# Nanobody variants against a bacterial death-on-curing family protein

Target, a death-on-curing family protein: MRVVRFLSVEDVMAIHADTLQIEGGCSGMRDLGLLESAVMMPMQQFSGRYLHPDLASMAAAYLFHLVQNHSFIDGNKRVAAASMLVFLVSNGVEIPPEPEELEDKTLAVAAGRVGKAELTTWLRHALGDLGC

Starting nanobody (VHH): QVQLQESGGGLVQPGGSLRLSCAASGFDMNNGLMNWVRQAPGEGREWVSSIISFVDKTYYADSVKGRFTIARDNVKNTLYLLMDSLKSDDTAVYYCARSLLYRLGSTDSAASWGQGTQVTVSS

The site is mostly helical. Target Ile15, Ile22, Ala82, Val86 and Val89, with loop residue Pro96, offer nonpolar surface among the charged Asp11, Asp18, Glu23, Arg78 and Glu103. The starting nanobody meets it mainly through CDR2 and CDR3. Numbering runs sequentially along each chain and follows no antibody scheme.

All structures and binding effects here are computed rather than measured. Each variant is compared with the parent sequence, the best design up to that point.

## 1. F54I

F54I in CDR2 is predicted to improve binding and is carried forward. Phe54 lies against target Asp11, Ala14, Ile15 and Val86, while Ile54 keeps only Asp11 and Ile15. The contacts do not explain the gain, though a smaller aliphatic side chain may fit more easily.

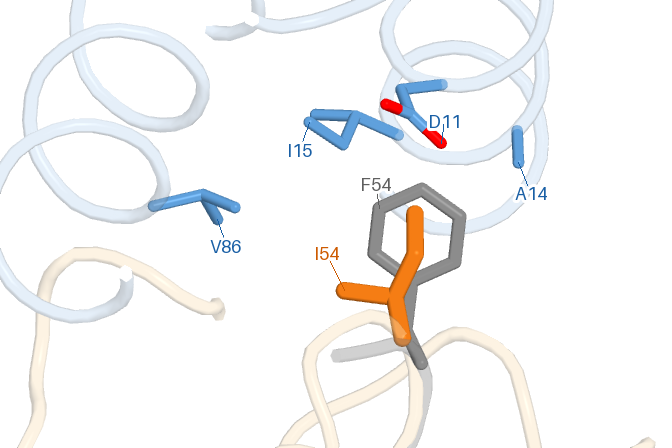
F54I beside target Asp11, Ala14, Ile15 and Val86, with the old side chain gray, the new one orange and target residues blue. Here and below, any dashes link polar atoms that lie close in one sampled model; the discussion ignores those that don't recur across predictions.

## 2. R103Y

With R103Y in CDR3, computed binding goes down sharply. Arg103 rests on target Pro99 and forms a salt bridge with target Glu103, whereas the variant cannot be placed reliably. Losing the positive charge near an acidic patch may be responsible. Arg103 stays.

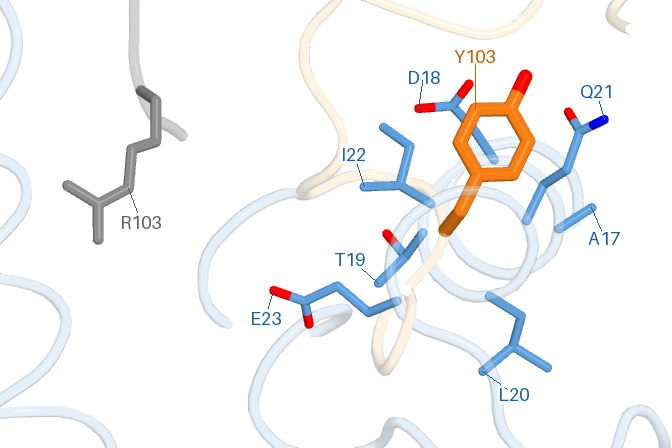
R103Y overlaid on the parent's pose, with target Ala17 through Glu23.

## 3. Y59P/L104F

Y59P/L104F is expected to be a stronger binder and becomes the parent sequence. In CDR3, Leu104 only grazes target Val89 and Pro96, while the larger Phe104 sits against both. In CDR2, Pro59 gives up the tyrosine's contact with target Val89.

Contacts also shift elsewhere: binder Lys65 gains a salt bridge to target Glu94, and binder Gly26 loses a backbone hydrogen bond to target Gln21. Better nonpolar coverage by the ring is a plausible benefit, but this variant alone cannot separate the swaps.

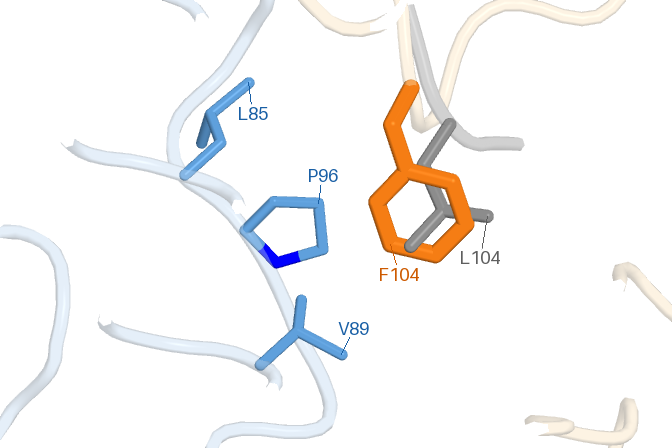
L104F beside target Leu85, Val89 and Pro96.

## 4. F27L/R98K

F27L/R98K is predicted to impair binding and is dropped. CDR1 position 27 hardly reaches target Gln21 with either side chain. In CDR3, Lys98 preserves the salt bridge to target Asp18 and the contact with Ile22, but lacks arginine's hydrogen bond to Gln21. Charge alone may therefore be insufficient, although F27L could also contribute.

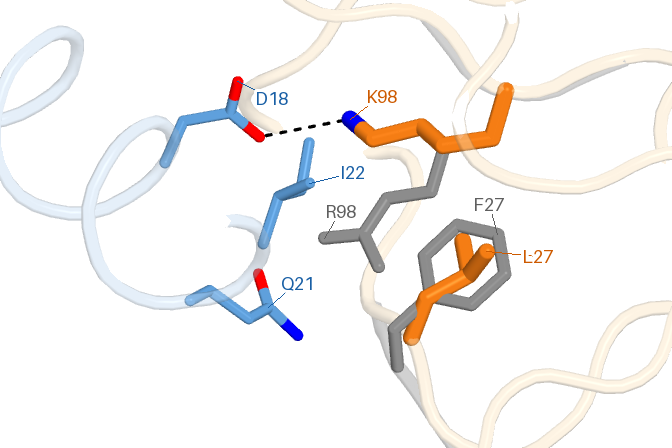
R98K and F27L with target Asp18, Gln21 and Ile22.

## 5. L100M

L100M leaves computed binding about the same. Both CDR3 side chains lie against target Ile22 and Glu23, suggesting that flexible methionine covers this surface much as leucine does. The parent sequence keeps Leu100.

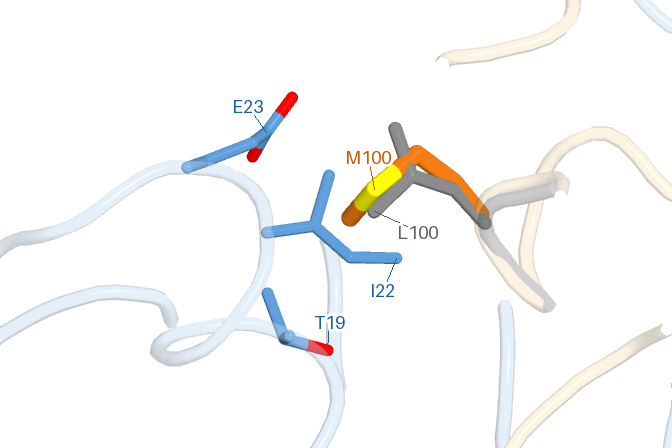
L100M near target Thr19, Ile22 and Glu23.

## 6. Y102G

A far weaker binder is expected from Y102G, which is discarded. In CDR3, Tyr102 hydrogen-bonds to target Glu23 and fits against Arg78, Ala81 and Ala82. With glycine, no dependable binding geometry emerges. The swap removes both ring and hydroxyl and may also loosen the loop.

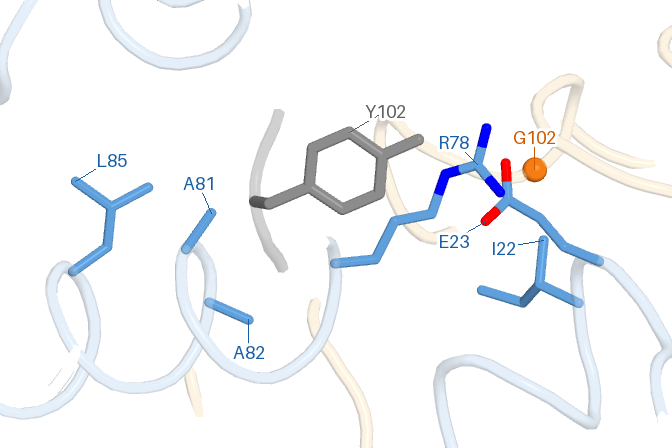
Y102G overlaid on the parent's pose, with target Glu23, Arg78, Ala81 and Ala82.

## 7. S99V/R103S

Computed binding goes down with S99V/R103S, and neither CDR3 swap is kept. The nanobody adopts a different pose. Ser99 brushes target Ile22, whereas Val99 meets target Leu85, Val86 and Val89. Position 103 trades its salt bridge with target Glu103 for packing and a backbone hydrogen bond at Glu23. The new contacts apparently do not make up for the original arrangement.

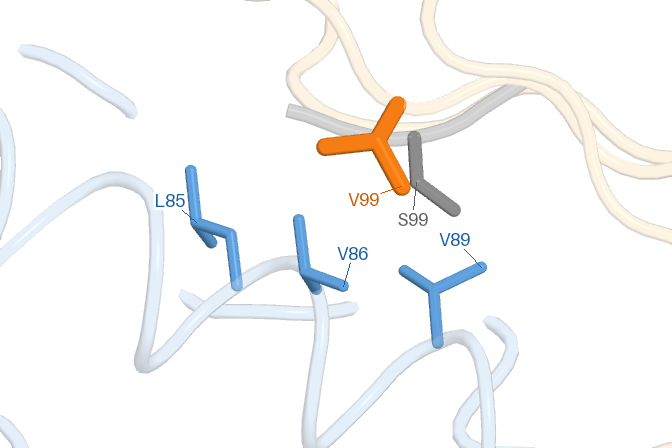
S99V with target Leu85, Val86 and Val89, the parent overlaid on the new pose.

## 8. I54L

I54L makes little difference to predicted binding, so Ile54 remains. Leucine retains the contacts with target Asp11 and Ile15 and loses the one with Ala14. Either medium-sized aliphatic side chain seems adequate here.

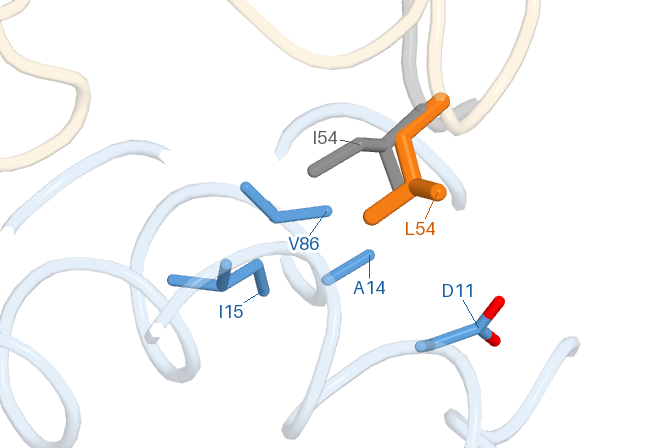
I54L beside target Asp11, Ala14, Ile15 and Val86.

## 9. G32A/G105H

G32A/G105H is predicted to impair binding severely, and both glycines stay. CDR1 position 32 remains in marginal contact with target Asp18. In CDR3, Gly105 skims target Pro96 and Pro99, while His105 leans on Pro96 and hydrogen-bonds to the target Glu94 backbone. Binder Leu101 and Arg103 gain contacts too.

These additions do not explain the loss. One or both glycines may allow a backbone shape that other residues strain to adopt.

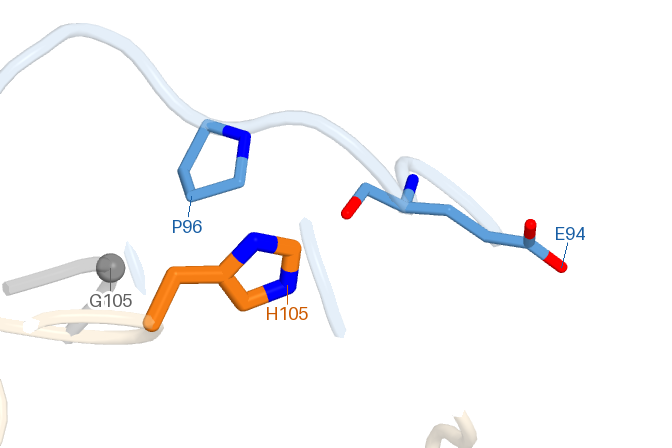
G105H next to target Glu94 and Pro96.

## 10. L100I

The L100I variant is expected to be a weaker binder and is set aside. Ile100 meets target Ile22 and Glu23 just as leucine does, so the contacts offer no explanation. Since methionine is tolerated, isoleucine's branch next to the backbone may be the difficulty.

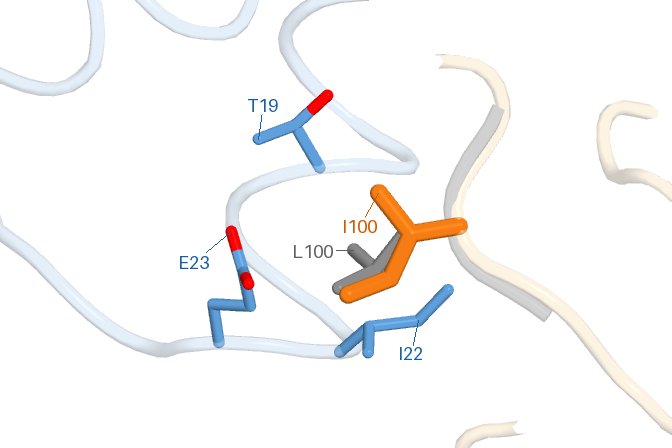
L100I near target Thr19, Ile22 and Glu23.

## 11. F104L

With F104L, computed binding goes down. Phe104 sits against target Val89 and Pro96, whereas leucine makes only glancing contact with these and with Leu85 and Pro99. This reversal isolates position 104 and suggests that the broad ring fills the nonpolar patch better. Phe104 is retained.

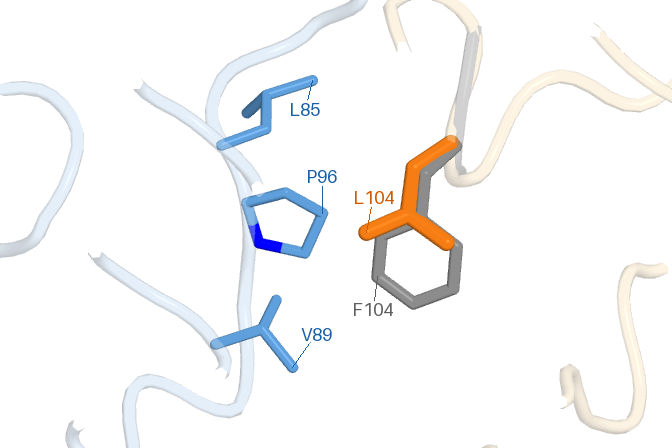
F104L beside target Leu85, Val89 and Pro96.

## 12. N31T/P59Y

N31T/P59Y is predicted to improve binding greatly and becomes the parent sequence. In CDR1, Asn31 scarcely reaches target Ala14 and Asp18, while Thr31 settles against both and against Ile15. Threonine's methyl group plausibly suits this partly nonpolar helix face. The restored Tyr59 brushes target Val89, Val93 and Glu94, where proline has no lasting contact.

Binder Gly26 regains its hydrogen bond to target Gln21 and binder Ile54 shifts from target Ala14 to Val86. Binder Lys57 and Lys65 lose their contacts with target Ser90 and Glu94, respectively. Neither swap can take sole credit.

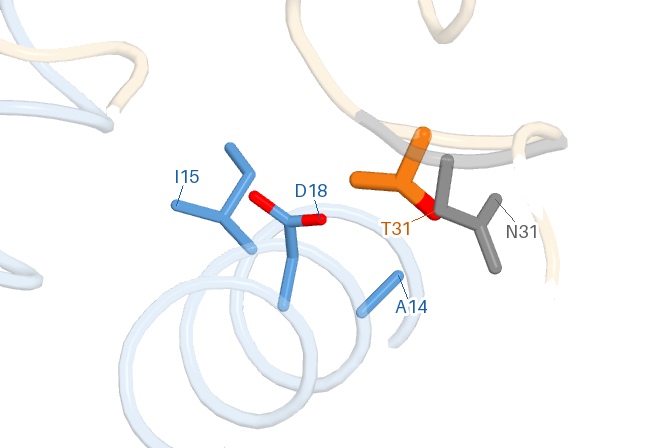
N31T with target Ala14, Ile15 and Asp18.

## 13. Y59N/R98M

Computed binding falls steeply with Y59N/R98M, so the parent sequence stands. The variant has no trustworthy pose. In the parent, Tyr59 makes only light contact, while Arg98 engages target Asp18, Gln21 and Ile22. Methionine cannot replace arginine's salt bridge or hydrogen bond, making it the likelier cause, but it is not tested alone.

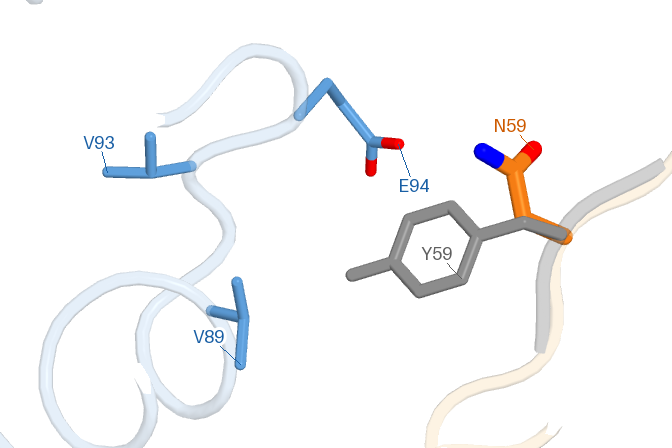
Y59N overlaid on the parent's pose, with target Val89, Val93 and Glu94.

## 14. Y102L/S106K

Y102L/S106K is expected to be a much weaker binder and is not kept. Binder Leu102 still touches target Arg78, Ala81 and Ala82, but lacks tyrosine's hydrogen bonds to Glu23 and Arg78. Further along CDR3, Lys106 rests on target Pro99, which serine only grazes. Binder Thr31 and Phe104 also lose some packing. The missing hydroxyl may matter most, though an effect of the lysine cannot be excluded.

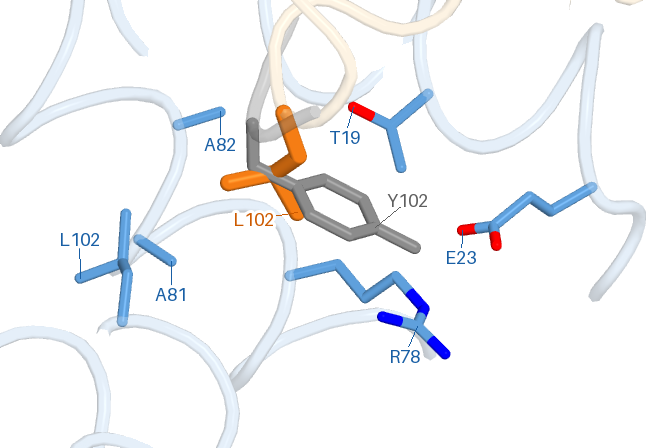
Y102L among target Glu23, Arg78, Ala81 and Ala82.

## 15. F104P

F104P is predicted to impair binding heavily and is dropped. Phe104 covers target Leu85 and Pro96 in this parent, and the proline variant cannot be positioned with confidence. Proline removes the aromatic surface and may distort the CDR3 backbone.

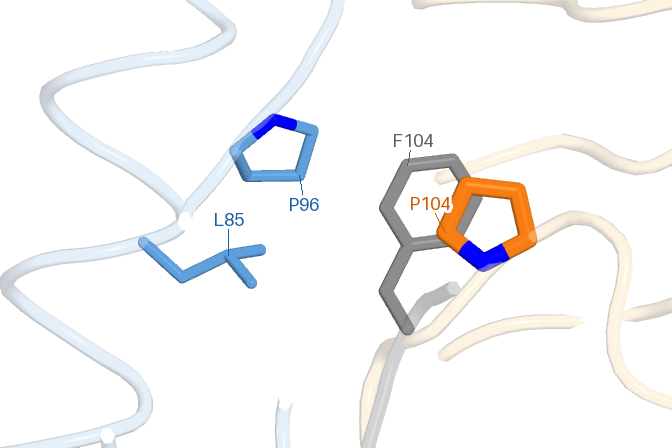
F104P overlaid on the parent's pose, with target Leu85 and Pro96.

## Final design and what the target wants

The best design is variant 12, which differs from the start by N31T/F54I/L104F and is predicted to bind far better.

Final sequence: QVQLQESGGGLVQPGGSLRLSCAASGFDMNTGLMNWVRQAPGEGREWVSSIISIVDKTYYADSVKGRFTIARDNVKNTLYLLMDSLKSDDTAVYYCARSLLYRFGSTDSAASWGQGTQVTVSS

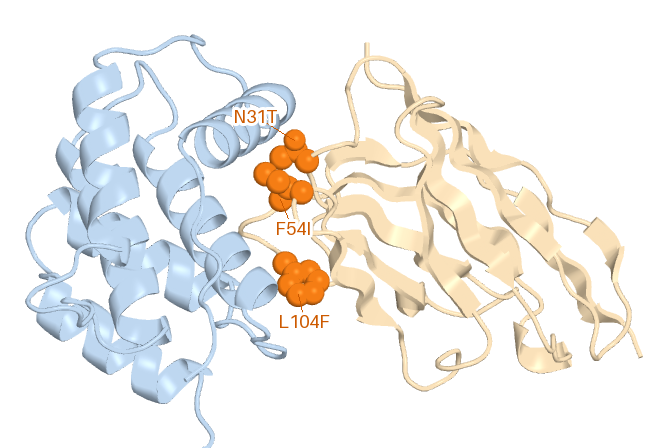
The final complex, with the target pale blue, the binder pale orange and the side chains changed by N31T/F54I/L104F as orange spheres.

The predictions favor an interface carried by CDR3. Binder Arg98 pairs with target Asp18 and Gln21, and binder Tyr102 combines ring packing with hydrogen bonds to target Glu23 and Arg78. Position 100 prefers leucine or methionine against target Ile22, and position 104 prefers phenylalanine over target Leu85 and Pro96. Arginine is favored at 103, although it finally contacts only target Pro99. Binder Leu101, never varied, covers target Ile15 and Val86.

Outside CDR3, the predictions favor isoleucine or leucine at binder position 54, and Thr31 together with Tyr59. They argue against isoleucine at 100, glycine at 102, tyrosine at 103, and leucine or proline at 104. On the evidence of paired swaps only, they also discourage replacing Arg98 or the glycines at 32 and 105.